Nanobody substitutions against ribosomal protein uL22

The target is the bacterial large ribosomal subunit protein uL22.

Target sequence: MQAVARQSFVRITPRKMRVVADIVRGKTCNQALSMLRFVPKAASPFLAKAIKAAVASATQQSDDPKFDPDTLRVSEIRVDEGVKMKRMRPRARGRADIRRRRTSHLTVRVSNQ

Starting nanobody, numbered sequentially like the target: EVQLVESGGGLVQPGGSLRLSCAASGFTSSFDQESWVRQAPGKGLEWIGRITSNGKIFYNPSLQSLVTISRDNSKNTLYLQMNSLRAEDTATYYCARLLFVDDRLRRYWGQGTTVTVSS

Backbone model:
Amino acid sequence: MQAVARQSFVRITPRKMRVVADIVRGKTCNQALSMLRFVPKAASPFLAKAIKAAVASATQQSDDPKFDPDTLRVSEIRVDEGVKMKRMRPRARGRADIRRRRTSHLTVRVSNQ
Amino acid sequence: EVQLVESGGGLVQPGGSLRLSCAASGFTSSFDQESWVRQAPGKGLEWIGRITSNGKIFYNPSLQSLVTISRDNSKNTLYLQMNSLRAEDTATYYCARLLFVDDRLRRYWGQGTTVTVSS
Repeated sequence: MQAVARQSFVRITPRKMRVVADIVRGKTCNQALSMLRFVPKAASPFLAKAIKAAVASATQQSDDPKFDPDTLRVSEIRVDEGVKMKRMRPRARGRADIRRRRTSHLTVRVSNQ
Repeated sequence: EVQLVESGGGLVQPGGSLRLSCAASGFTSSFDQESWVRQAPGKGLEWIGRITSNGKIFYNPSLQSLVTISRDNSKNTLYLQMNSLRAEDTATYYCARLLFVDDRLRRYWGQGTTVTVSS
């Protein structure tokens, strides 16, 4: 059984997201969620939300009457660079005020295989 | 305080029918799934079936012809209808609920209700 959850345009840079993703990749979903409670990073609640959404999707999709979500592991976390949220703003001559807000697309796969 | 309380068990004759109930109280979050499980004397757990929060139901294929799971969301109560009962259906029947509490996936069990099928 596998399920995927995605979060688009998360206002966390891919580098910051990947640091936290590496902590929880491969853990059981409960281990990952427990660890994320104590990781004081801005990325942590987004990863927790994605893991919970993936677990919920697995619960809804599995046709096994004895399906046990406690056996699910975080089998894949992919962090893709999202589009920038703001454009360059013209400013005074000789200086441009460039405000680029990198975002991430987060994909979480859970599996019990 | 969270609780699951099964009821409706008892003595029934072979061929009879019985409806078990599982009333949930004290839960502040919605569930991801609810399940019926039974344990015959001296045996391990046997999963009967589960219902998801969106109402989809999955049965153990060996029991599917004998049981029906349903839920009354307004009463927060899970039901197990059993028909054509036989001696091998004698067991303690438990309900279970799976949900996130404080970002942890937790399983809660009721105390069980005993069904005895005997002449």

All structures and outcomes here are computed predictions, not laboratory measurements.

1. Q: Is F58N+R107I in the binder predicted to be deleterious to binding? A: Yes, deleterious. In the starting design, Phe58 in the CDR2 loop rests against target Ser62 and Asp63, and Arg107 in CDR3 forms a salt bridge with target Asp68. The variant cannot be placed reliably, and neither substitution can be blamed alone.

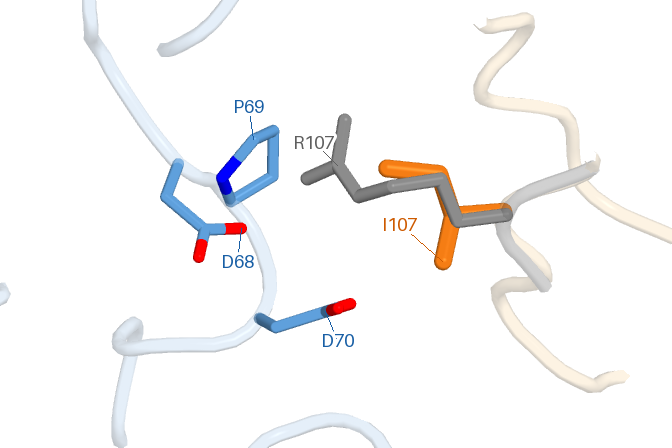
R107I overlaid on the earlier pose, with the old side chain gray, the new one orange, and target Asp68, Pro69 and Asp70 blue. These views use one predicted model apiece and draw its polar contacts as dashes; only those that persist from model to model count as bonds in the text.

2. Q: How does R107A rate as a modification? A: Harmful, most likely. The variant's pose is uncertain, but alanine cannot pair with target Asp68, which suggests that the binder's positive charge matters here.

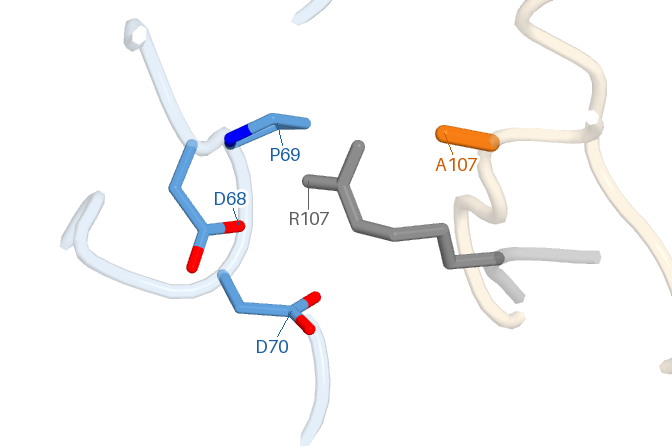
R107A beside target Asp68, Pro69 and Asp70.

3. Q: Does R50P+L98K compromise binding? A: Yes, predicted binding is compromised. Binder Arg50 in CDR2 hydrogen-bonds to the backbone of target Ser62 and Asp64, while Leu98 in CDR3 lies against target Pro69. No dependable pose emerges; losing those bonds or placing a charge at a nonpolar contact could each be responsible.

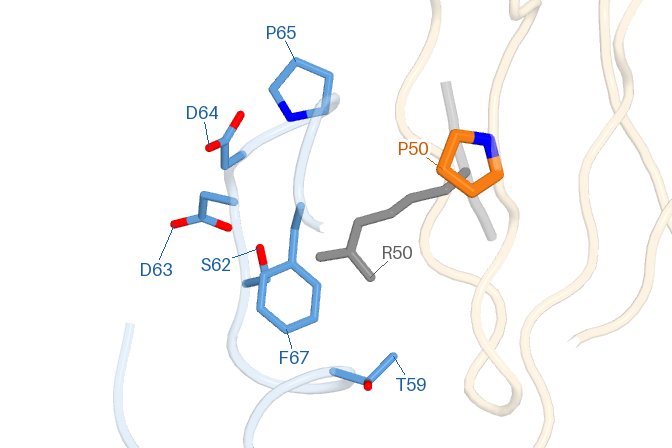
R50P with target Thr59, Ser62, Asp64 and Pro65.

4. Q: Where does L105G land relative to the best design so far? A: Below it, by prediction. Binder Leu105 in CDR3 touches target Pro69 and bonds through its backbone to target Asn30. The new geometry is uncertain, but glycine removes the nonpolar side chain and may loosen the loop.

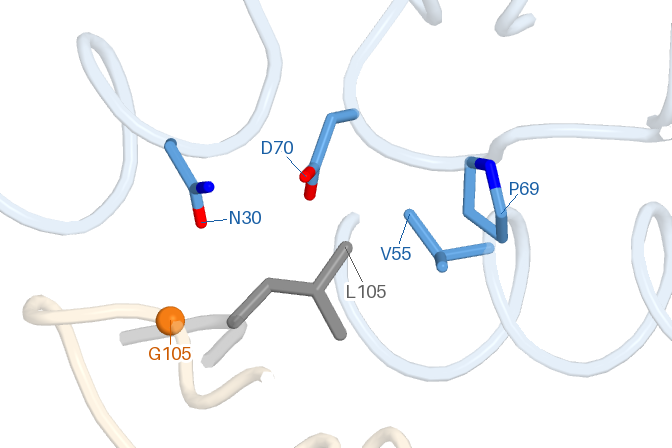
L105G overlaid on the earlier pose, near target Asn30 and Pro69.

5. Q: Is D103P deleterious to binding? A: Yes, it is predicted to be. Binder Asp103 in CDR3 forms a salt bridge with Lys52 on a target helix. Proline has no charge and may distort the loop, though there is no trustworthy pose to confirm this.

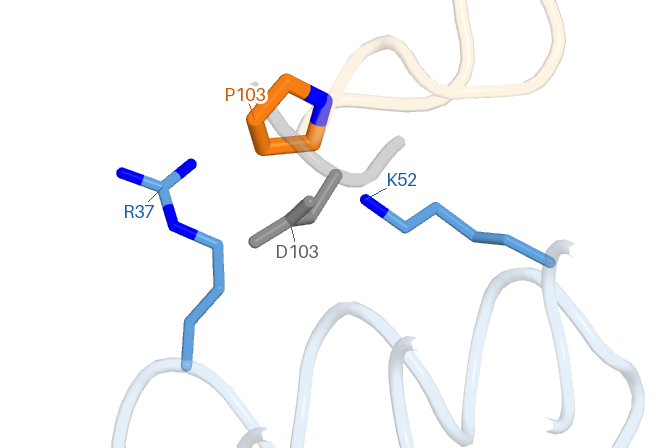
D103P overlaid on the earlier pose, near target Arg37 and Lys52.

6. Q: How does R50L rate? A: Most likely harmful. Leucine's side chain cannot donate the hydrogen bonds that binder Arg50 offers the backbone of target Ser62 and Asp64. That is a plausible cause, although the variant's placement is unresolved.

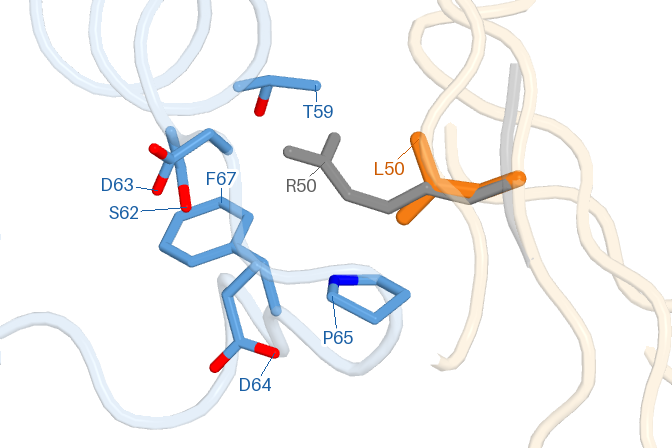
R50L overlaid on the earlier pose, near target Ser62, Asp64 and Pro65.

7. Q: Does D32L compromise binding? A: It doesn't; it strengthens predicted binding. Binder Asp32 in CDR1 only grazes target Thr59, whereas Leu32 settles against target Ala56. A nonpolar side chain probably suits this patch of helix better than a charged one that prefers water. D32L is carried forward.

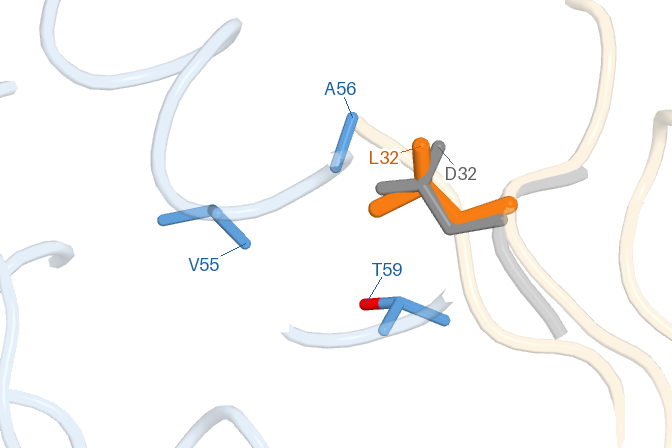
D32L beside target Val55, Ala56 and Thr59.

8. Q: Where does F100Q land relative to the best design so far? A: Below it in the predictions. Binder Phe100 in CDR3 nestles among target Leu33, Lys52 and Val55. Gln100 keeps only the Lys52 contact, and binder Leu32 loses target Ala56. A polar amide seems a poor replacement for a broad ring on this largely hydrophobic surface.

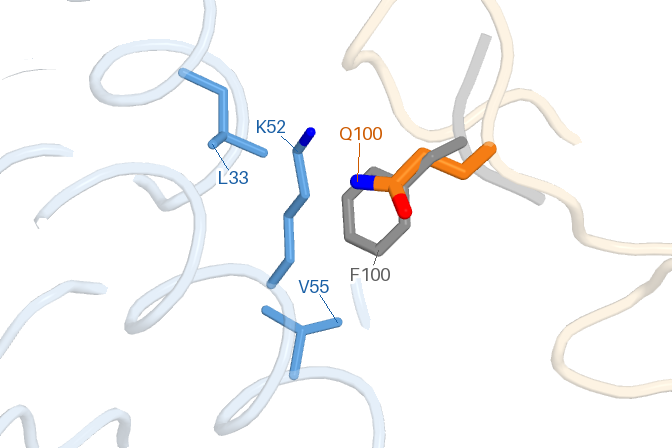
F100Q among target Leu33, Lys52 and Val55.

9. Q: Is F58N by itself deleterious to binding? A: No; it is predicted to be advantageous. Like phenylalanine, binder Asn58 sits against target Asp63, but its amide adds a hydrogen bond. Nearby, binder Thr52 gains a bond to target Gln60, while binder Lys56 meets that residue and bonds to the backbone of target Gln61. This points to R107I as the liability in variant 1, although that variant lacks Leu32. F58N is kept.

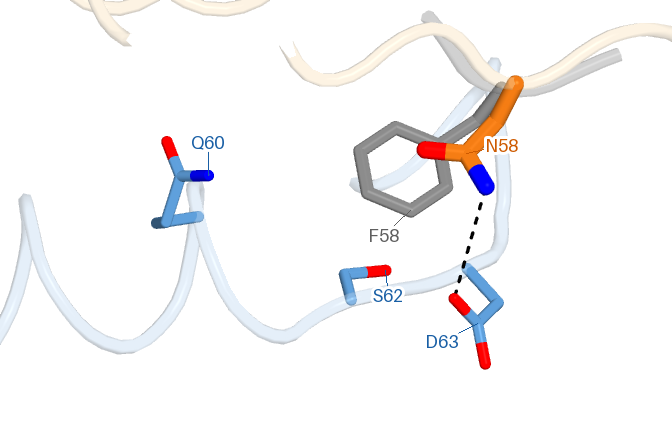
F58N beside target Gln60, Ser62 and Asp63.

10. Q: How does K56L+D103Q rate? A: Very harmful, most likely. Binder Lys56 in CDR2 bonds to the backbone of target Gln60, Gln61 and Ser62 and pairs with target Asp63; leucine merely brushes Gln60. Binder Gln103 trades the salt bridge with target Lys52 for a hydrogen bond and loses contact with target Leu33. Both substitutions remove a charge pair, and their effects cannot be separated.

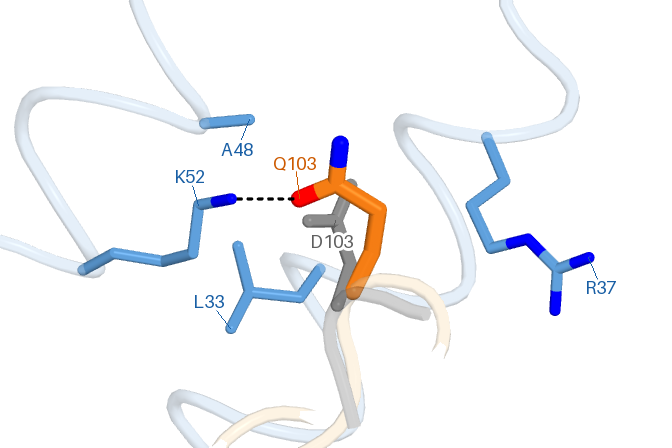
D103Q with target Leu33, Arg37, Ala48 and Lys52.

11. Q: Does R107Y compromise binding? A: Yes, modelled binding suffers. In the best design so far, binder Arg107 only skims target Phe67, Asp68 and Pro69, and tyrosine skims just Phe67. Such faint contacts explain little, though losing positive charge near target Asp68 would fit the alanine and isoleucine variants too.

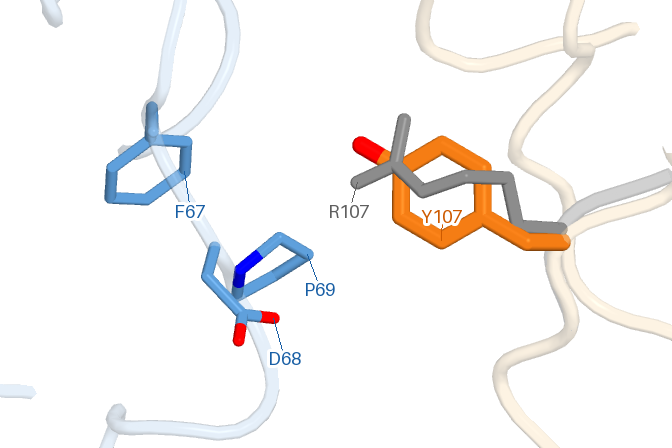
R107Y beside target Phe67, Asp68 and Pro69.

12. Q: Where does K56Y land relative to the best design so far? A: Far below it, by prediction. Binder Tyr56 hardly reaches target Gln60, giving up lysine's bonds to the target backbone and its salt bridge with target Asp63. Binder Thr52 also loses its bond to Gln60. As variant 10 hints, this site appears to need a flexible, positively charged donor.

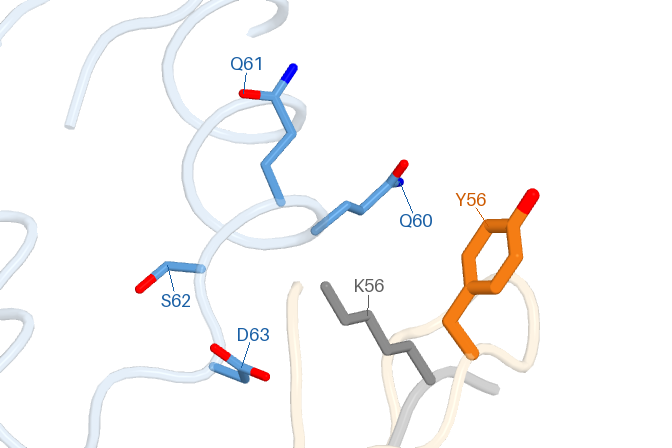
K56Y with target Gln60, Gln61, Ser62 and Asp63.

13. Q: Is L98I+R104E deleterious to binding? A: No; the pair is computed to be advantageous. Binder Ile98 keeps leucine's contact with target Pro69. Binder Arg104 in CDR3 sits near the like charge of target Arg37, whereas Glu104 lightly touches target Asn30. Elsewhere, binder Gln33 and Asn58 gain bonds to the backbone of target Phe67 and Asp63, respectively. Relief of repulsion is plausible, but neither substitution is tested alone. Both are carried forward.

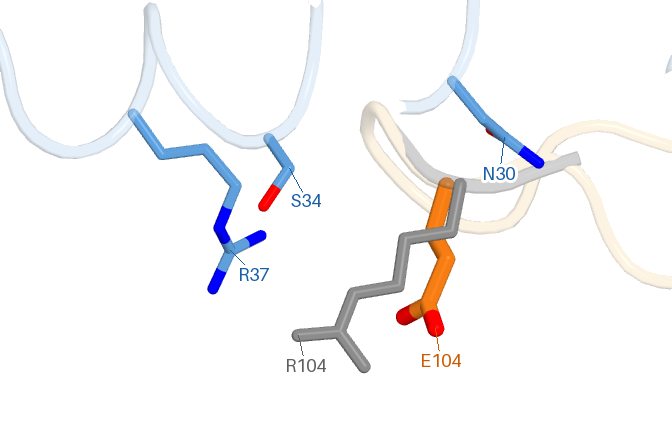
R104E near target Asn30, Ser34 and Arg37.

14. Q: How does Q33L+N58Y rate? A: Most likely very harmful. Binder Leu33 in CDR1 still touches target Thr59, and binder Tyr58 still touches target Asp63, but the amides' bonds to the backbone of target Phe67 and Asp63 disappear. Binder Thr52 and Lys56 lose hydrogen bonds too. Packing apparently cannot replace this polar network, though each substitution's share is unknown.

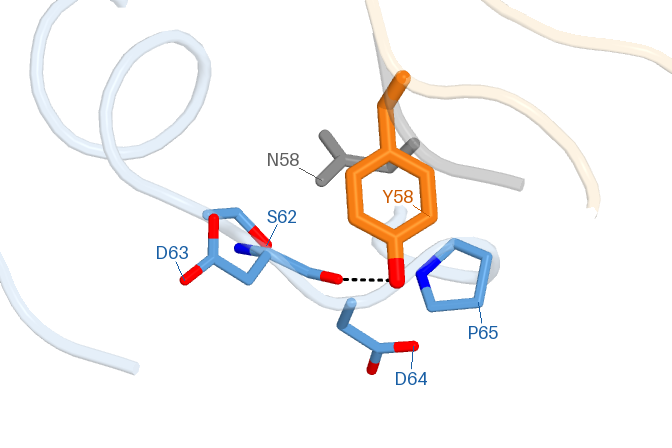
N58Y beside target Ser62, Asp63, Asp64 and Pro65.

15. Q: Does D102E compromise binding? A: No, predicted binding is about the same. Binder Glu102 in CDR3 retains aspartate's backbone bond to target Lys52 and adds a salt bridge with target Arg37. The added contact brings no clear benefit, perhaps because ordering a longer side chain offsets it. The binder keeps Asp102.

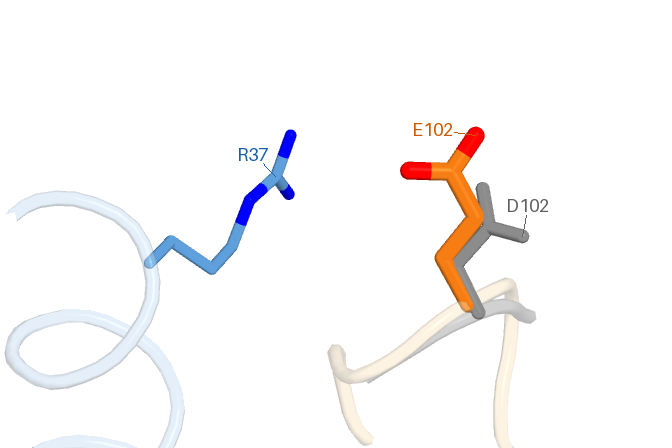
D102E beside target Arg37.

16. Q: Where does R50I land relative to the best design so far? A: Far below it, as computed. Binder Arg50 now bonds to the backbone of target Thr59 and Ser62 and leans on Ser62 and Pro65. Isoleucine retains only the Pro65 contact, and binder Gln33, Thr52 and Asn58 lose hydrogen bonds. Together with the proline and leucine variants, this suggests that arginine anchors the surrounding network.

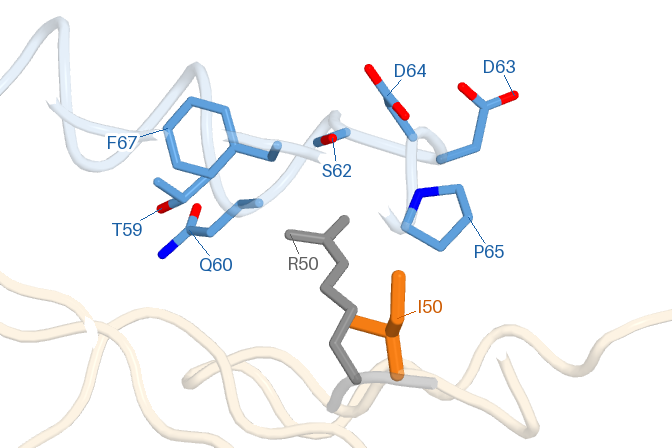
R50I with target Thr59, Ser62, Pro65 and Phe67.

The best design overall is variant 13, which carries D32L+F58N+L98I+R104E and is predicted to bind far better than the start, with a confidently modelled interface.

Final sequence: EVQLVESGGGLVQPGGSLRLSCAASGFTSSFLQESWVRQAPGKGLEWIGRITSNGKINYNPSLQSLVTISRDNSKNTLYLQMNSLRAEDTATYYCARILFVDDELRRYWGQGTTVTVSS

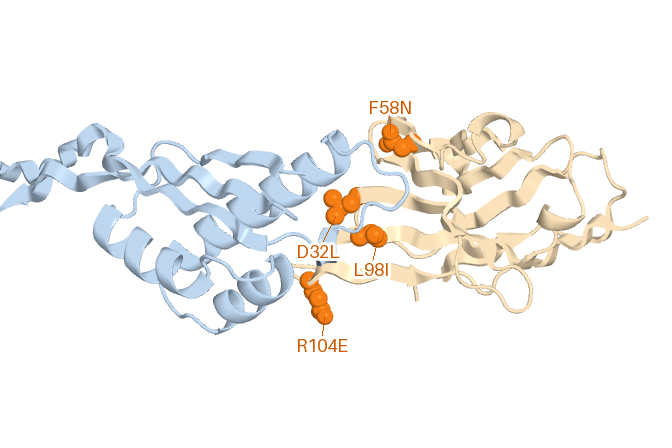
The final complex, with the target pale blue, the binder pale orange and side chains that differ from the start as orange spheres.

The predictions favor hydrogen-bond donors facing the target's helix end and loop from Thr59 to Phe67. Binder Arg50 and Lys56 appear central, reaching the target backbone with long, positive side chains, supported by polar Gln33, Thr52 and Asn58. Nonpolar surfaces call for nonpolar partners: binder Leu32 on target Ala56, binder Phe100 on target Leu33 and Val55, and binder Ile98 and Leu105 on target Pro69.

They also favor complementary charges, with binder Asp103 facing target Lys52 and binder Arg107 near target Asp68; either acidic residue serves at binder position 102. In the binder, avoid hydrophobic or aromatic replacements at 50, 56 and 58, a polar amide at 100, proline at 103, glycine at 105, loss of charge at 107 and, more tentatively, positive charge at 104.